Designing a helical minibinder against Acetobacter lambici lysozyme

The site on this lysozyme posed a common chemical problem: its nonpolar side chains lay among charged and polar ones. A binder had to cover the first kind without denying the second their hydrogen bonds to water or protein.

The target was lysozyme from Acetobacter lambici, possibly one domain of it: MQCPTKNGGITVTLTSPESVTEGEAREAVAEEAQRVLTALKSSVRASLAPNQWAALTSFAYNVGLSACLGSTLVRLVNEQQLDKAADQFLLWDKSKGQIIQGLLNRRKAERALFLGNANV

The starting binder had 68 residues: MSKEELREKLKQLLLESKRRPGSYAAADYLIEELKKYDPEEAEEIEKEFDEVKNEFFKILVKEVLKNA

The two are predicted to dock like this:
């Protein structure tokens, strides 16, 4: 079930009134990324390259694991239609019904990474 | 909101973003609003947010590449 608003893992951290340093924020991102990757590997039925896992992890981190796993993008991955799956990233560019350039920029980076065209 | 109010709120959100990865929804809306007054300044502020977002994106990607 996809919510029309962004509900990624970062939203969960906002329910805690704790103060974090920039260094702690970076560590939290790394820890959450590992948790999301583990969940994706348990649910996605395709054999993927590391850059493809990284793109999916970034996507799931940002839009939410449930939304990611229920997406046409992941369905196409499971069906081995990887070029079509890559284009699905670009459709996730809205928040509250508005196209948000920052989301589109992130989707473009994720698509490039998935296709093996990103420098990271 | 006036142009000045938008700028001040965006500066506050930029500082917070360095400690709260993924808290960008409010900034995204205010950047789009600022574009209506001063698109050049809005673009500069958007680039500052993009730098923060890209830093966290790189951390995530490096972690996954290490463990995938």
């Amino acid at each position: 079930m996809q919510c029309p608003t962004k509900n990624g893992g970062i939203t969960v951290t906002l329910t805690s009134p704790e103060s974090v340093t920039e260094g702690e924020a970076r560590e939290a991102v790394a820890e959450e990324a590992q948790r999301v990757l583990t969940a994706l590997k348990s649910s996605v039925r395709a054999s993927l390259a590391p850059n493809q896992w990284a793109a999916l992890t970034s996507f799931a981190y940002n839009v939410g694991l449930s939304a990611c796993l229920g997406s046409t993008l992941v369905r196409l991955v499971n069906e081995q239609q990887l070029d079509k799956a890559a284009d699905q990233f670009l459709l996730w560019d809205k928040s509250k019904g508005q196209i948000i350039q920052g989301l589109l920029n992130r989707r473009k980076a994720e698509r490039a990474l998935f296709l093996g065209n990103a420098n990271v | 909101m006036s142009k000045e109010e938008l700028r001040e709120k965006l500066k506050q959100l930029l500082l917070e973003s360095k400690r709260r990865p993924g808290s960008y929804a409010a900034a995204d809306y205010l950047i789009e609003e600022l574009k209506k007054y001063d698109p050049e300044e809005a673009e500069e502020i958007e680039k500052e947010f993009d730098e923060v977002k890209n830093e966290f994106f790189k951390i995530l990607v490096k972690e996954v590449l290490k463990n995938a």

All structures were computed, and each outcome rests on a prediction model's score for the interface, not on measurement. The binder's third helix made most of the contacts, lying across several target helices. Each trial mutated the best binder so far, called the reference, which at first was the starting design.

Trial 1. The mutation F57I replaced a third-helix phenylalanine that rested on target S58 and A109. The variant was inferior by the score. I57 touched target R106 instead, and binder E55 lost its salt bridge to target R26. A short, branched side chain probably could not cover the surface that the flat ring had.

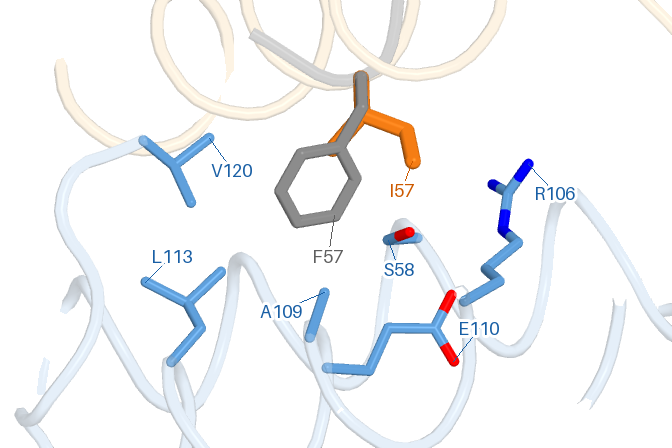
F57I near target S58, R106 and A109, with the old side chain gray, the new one orange and target residues blue. The close-ups each come from a single predicted structure, whose polar contacts are dashed; some don't hold up in repeat predictions, and the text doesn't count them.

Trial 2. L60I altered a leucine in the same helix that sat against target A33, T57, S58 and Y61. Predicted affinity was lower, although I60 kept those partners and added target V29. The contacts did not explain the loss; branching next to the backbone may have suited the helix or the pocket poorly.

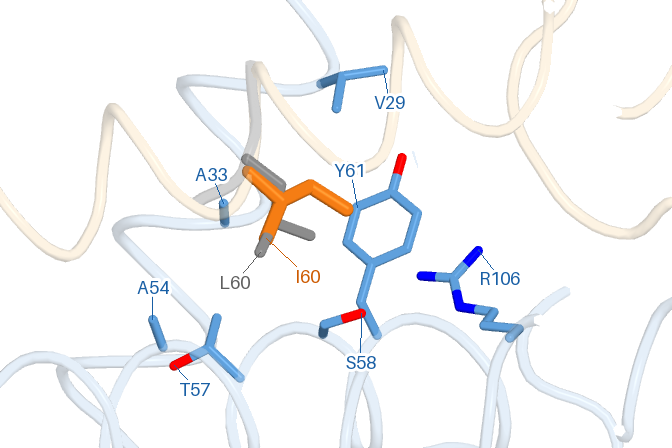
L60I among target V29, A33, T57, S58 and Y61.

Trial 3. L60M put methionine in place of that leucine, again facing target A33, T57, S58 and Y61. The score was essentially unchanged, and the reference was kept. M60 reached the same residues as isoleucine had, so shape seemed to matter more than the set of neighbors. A flexible, unbranched chain presumably adapted more easily.

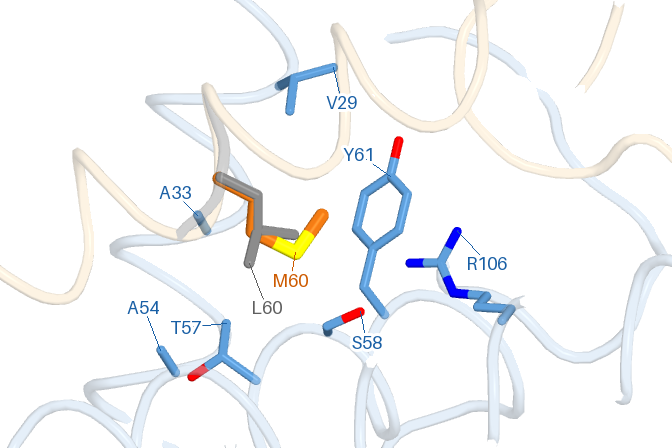
L60M beside target V29, A33, T57 and Y61.

Trial 4. K18Y, E46K and F56A were made together. K18, in the first helix, had contacted target E22; in the third, E46 had grazed target Q101 and G102, and F56 had covered target A25, R26 and V29. The variant underperformed in silico. The binder shifted, leaving Y18 on target A25, A56 on V29 alone and K46 without a steady partner. Loss of the ring was a plausible cause, but was not tested separately.

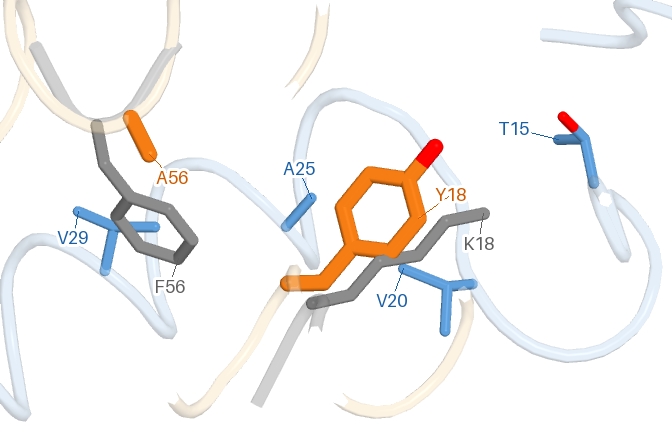
K18Y and F56A near target V20, A25 and V29, with the old binder laid onto the new pose.

Trial 5. E32D, L65I and A68R were combined. E32, in the second helix, had only brushed target Q101; near the C-terminus, L65 had touched target P50, and A68 both P50 and W53. The combination was computed to be unfavorable. D32 had no steady contact, while I65 and R68 each met only P50. Arginine may have been too bulky to settle against W53, though any of the three could have been responsible.

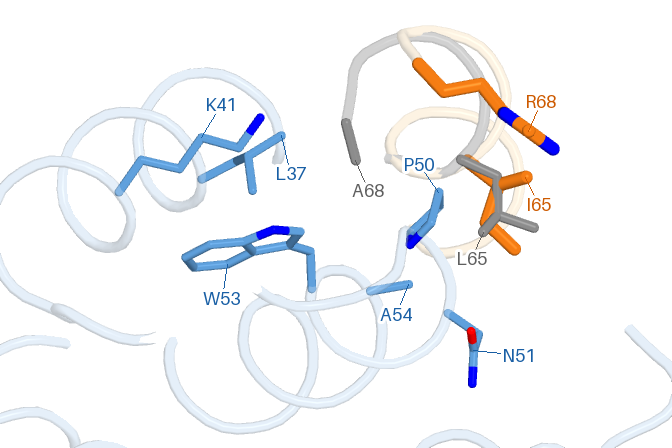
A68R and L65I near target P50, N51, W53 and A54.

Trial 6. F57Y added a hydroxyl to the ring that lay on target S58 and A109. Predicted affinity stayed about level, and the mutation was not retained. Y57 kept both contacts, suggesting that the ring did the work and the hydroxyl was merely tolerated.

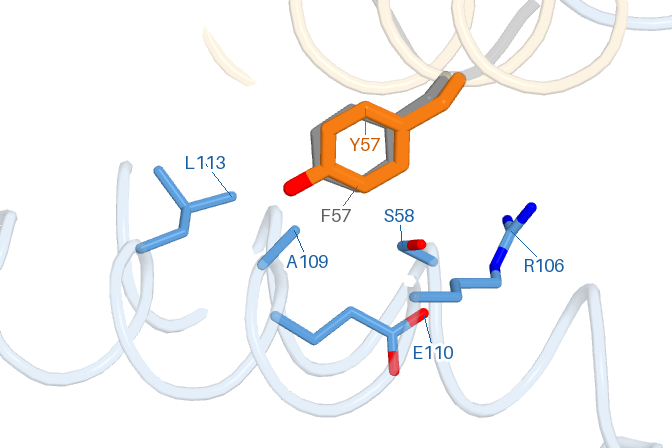
F57Y beside target S58 and A109.

Trial 7. L60F introduced an aromatic ring where leucine had met target A33, T57, S58 and Y61. The variant was predicted to bind more tightly and became the reference. F60 retained those contacts and added target V29. Isoleucine and methionine had also reached V29, so the gain more likely came from a broad ring filling the space beside Y61. Elsewhere, binder R20 gained hydrogen bonds to the backbone of target P17 and V20, while the salt bridge from binder E55 disappeared.

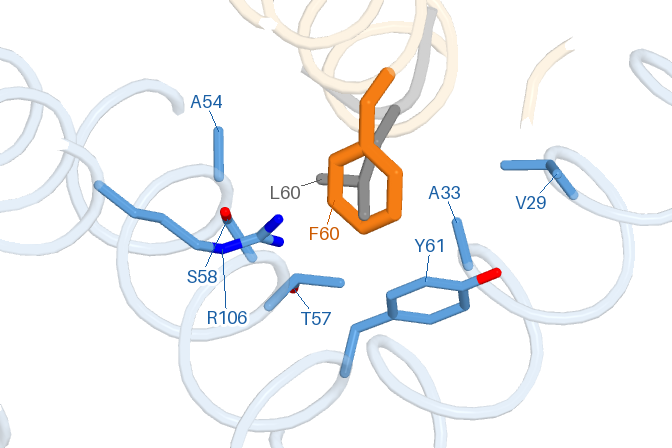
L60F among target V29, A33, T57, S58 and Y61.

Trial 8. R20P, K53R and F57A came next. Loop residue R20 had made those backbone hydrogen bonds and touched target E22, and third-helix K53 had skimmed target G102. In this reference, F57 lay against target A109, E110, L113 and V120. The variant was far inferior by the score, and no reliable pose emerged, so new contacts could not be assigned. Removing the ring or stiffening the loop with proline might each have been disruptive.

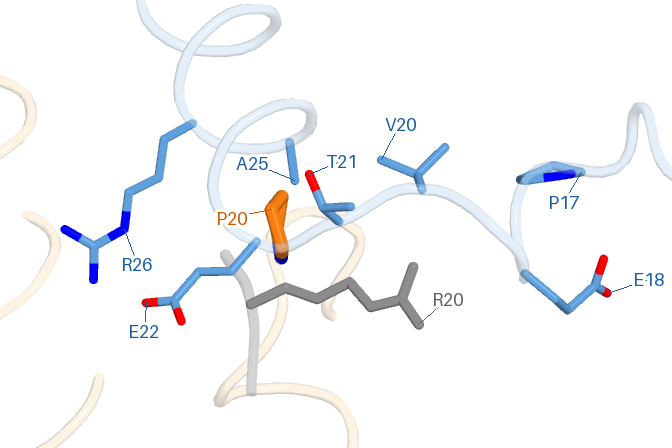
R20P near target P17, V20 and E22, with the variant laid onto the earlier design's pose.

Trial 9. R20M alone replaced the arginine that bonded to the backbone of target P17 and V20 and lay against E22. The score hardly moved, and the reference stood. M20 made nonpolar contact with target V20 and A25. Either this compensated, or the hydrogen bonds had been worth little in competition with water.

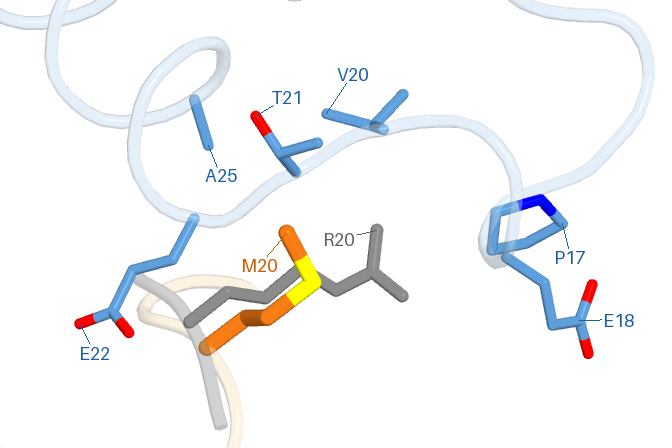
R20M near target P17, V20, E22 and A25.

Trial 10. K53G, F56Y and I59A all fell in the third helix. K53 had been marginally in contact with target G102 and I59 with target R26, while F56 had no steady partner in this reference. Predicted affinity was much lower. The pose shifted and binder R20 lost its backbone hydrogen bonds; of the new residues, only Y56 held a contact, with target V29. Glycine may have destabilized the helix, but its effect could not be separated from the others.

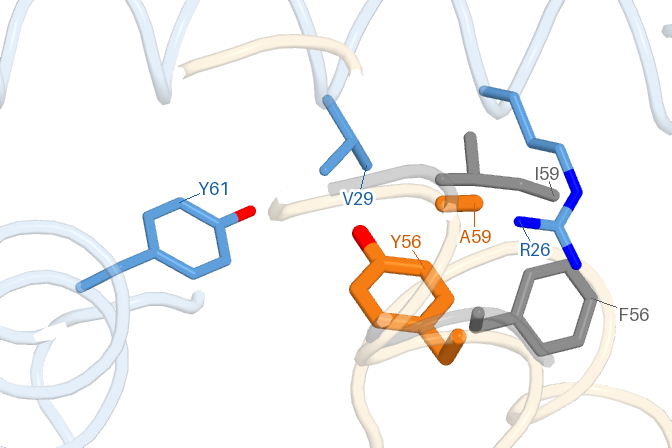
F56Y and I59A near target R26, V29 and Y61.

Trial 11. E16I, R20M and E63R were introduced together. First-helix E16 had no steady target contact, and R20 bonded to the backbone of target P17 and V20. Third-helix E63 touched target A30 and shared a backbone hydrogen bond with target Q34. The variant outperformed the reference in silico, and all three mutations were carried forward. R63 lay along target A30, A33 and Q34 and hydrogen-bonded to Q34, M20 moved to target P4, and I16 made no steady contact. Arginine's long chain and polar tip offered a plausible explanation, since R20M alone had been neutral, but E63R was never isolated.

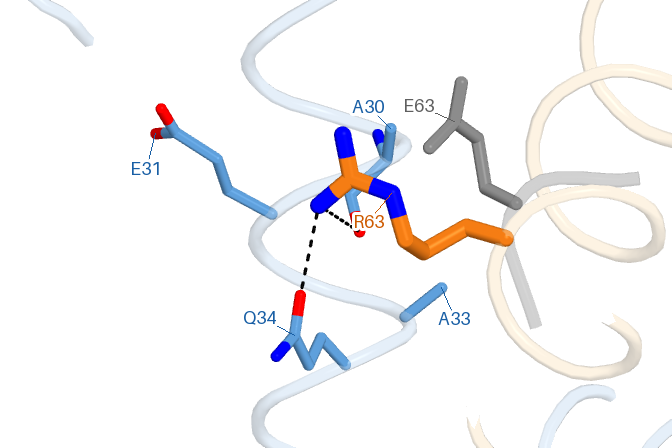
E63R beside target A30, E31, A33 and Q34.

Trial 12. F57W enlarged the ring, which in the new reference rested on target A109. The variant was predicted to bind more weakly. Yet W57 hydrogen-bonded to target S58 and touched A109, E110, L113 and V120, so the added contacts were no guide. Taken with the earlier substitutions, this suggested a space suited to a single ring, which the larger indole could occupy only at some cost.

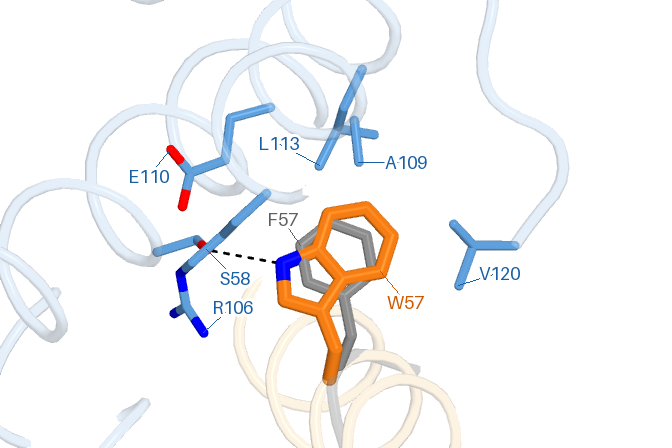
F57W among target S58, A109, E110, L113 and V120.

Trial 13. E32D shortened a glutamate that now lay on target I100 and hydrogen-bonded to the backbone of Q101. The change was computed to be unfavorable. D32 preserved the hydrogen bond but lost the contact with I100. With the charge unchanged, the missing methylene probably mattered through packing, or through aspartate's lower helix propensity.

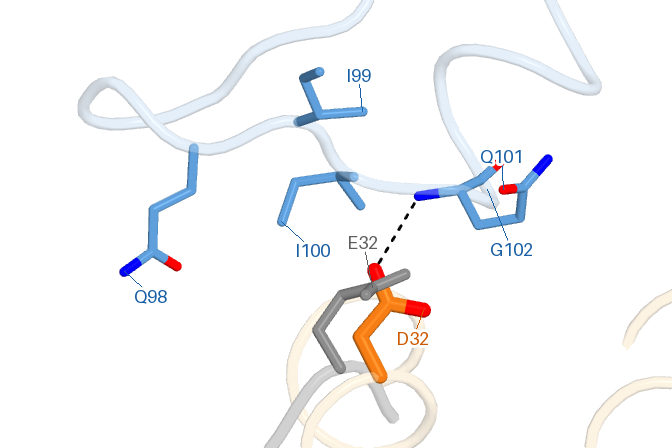
E32D beside target I100, Q101 and G102.

Trial 14. G22V, E32D and L65I were combined. Loop residue G22 had no steady partner, E32 engaged target I100 and Q101, and L65 touched target P50. The variant underperformed by a wide margin in silico. V22 just reached target T11, D32 only grazed its partners, and I65 stayed on P50. The loss exceeded that of E32D alone, perhaps because valine strained the loop or isoleucine fitted the helix poorly.

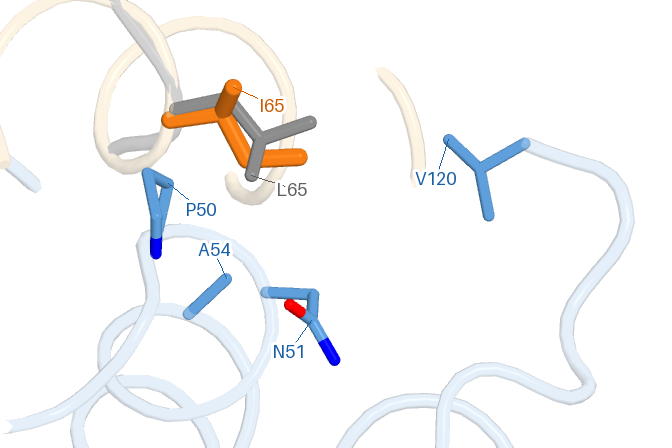
L65I near target P50, N51 and A54.

Trial 15. E32D and L65I were joined this time by V61T. E32 and L65 had the partners just described, and third-helix V61 lay against target L113 and V120. The variant was predicted to bind far more weakly. D32 lost steady contact, T61 met target A54 and L113 but not V120, and I65 spread over target P50, N51 and A54. Binder R63 and N67 no longer packed against target Q34. A hydroxyl on a nonpolar patch may have added to the cost of E32D, although L65I could also have contributed.

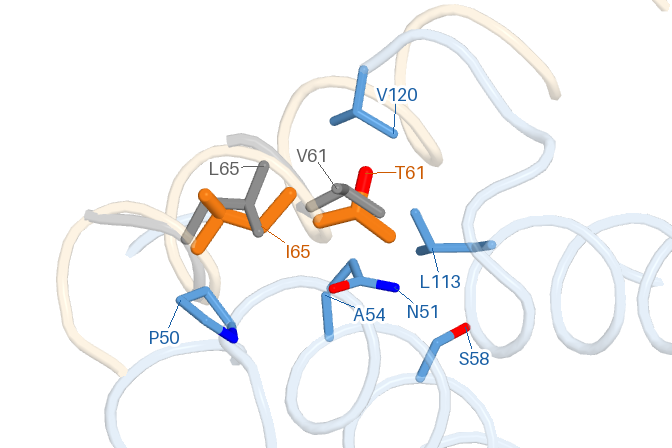
L65I and V61T near target P50, A54, L113 and V120.

Trial 16. A25T changed a second-helix alanine that lay just within reach of target N7. Predicted affinity was lower. T25 made fuller contact with N7, but binder D28 lost target G102. The branched side chain may have nudged the helix away from that target loop.

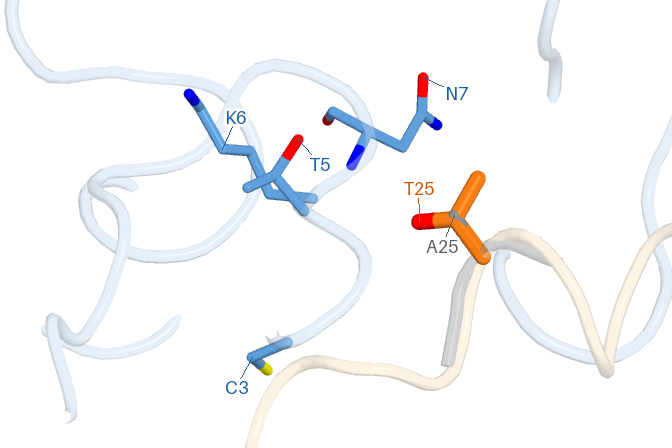
A25T near target T5, K6 and N7.

Trial 17. R19L replaced a first-helix arginine that lay along target V20, T21 and E22. The variant was inferior by the score. L19 touched target P17 and E22, while binder K18, D28 and E32 lost contact with target E22, G102 and I100, respectively. Leucine was probably a poorer neighbor for acidic E22 than a positive side chain had been.

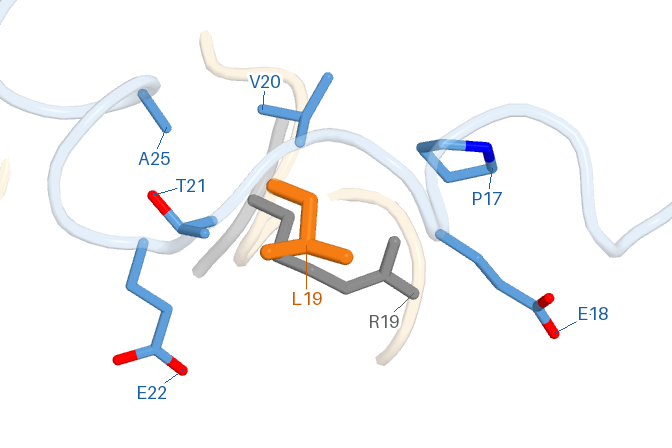
R19L near target P17, V20, T21 and E22.

The best design overall was that of trial 11, carrying E16I, R20M, L60F and E63R. It was far superior to the starting design by the score, and its interface was predicted with confidence.

Its sequence was: MSKEELREKLKQLLLISKRMPGSYAAADYLIEELKKYDPEEAEEIEKEFDEVKNEFFKIFVKRVLKNA

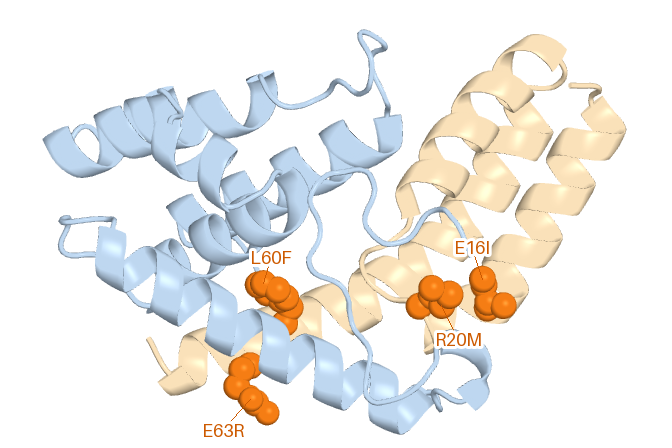
The final complex, with the target pale blue, the binder pale orange and side chains that differ from the start as orange spheres.

For this target, the predictions favored a helix with a nonpolar face built around two aromatic residues. Binder position 60 did best with phenylalanine, set among target V29, A33, T57, S58 and Y61, and position 57 with phenylalanine or tyrosine over target A109. Binder F56, V61, V64, L65 and A68 extended this face toward target A25, L113, L37, P50 and W53, though none was tested alone.

Around that core, the predictions favored long polar side chains: glutamate at binder position 32 against target I100 and Q101, arginine at 19 beside target E22 and, less certainly, arginine at 63 along target Q34. Position 20 accepted arginine or methionine. They argued against isoleucine at 57 or 60, tryptophan at 57, aspartate at 32, threonine at 25 and leucine at 19. Additional contacts often came without higher predicted affinity when the side chain's size or shape appeared ill suited to its place.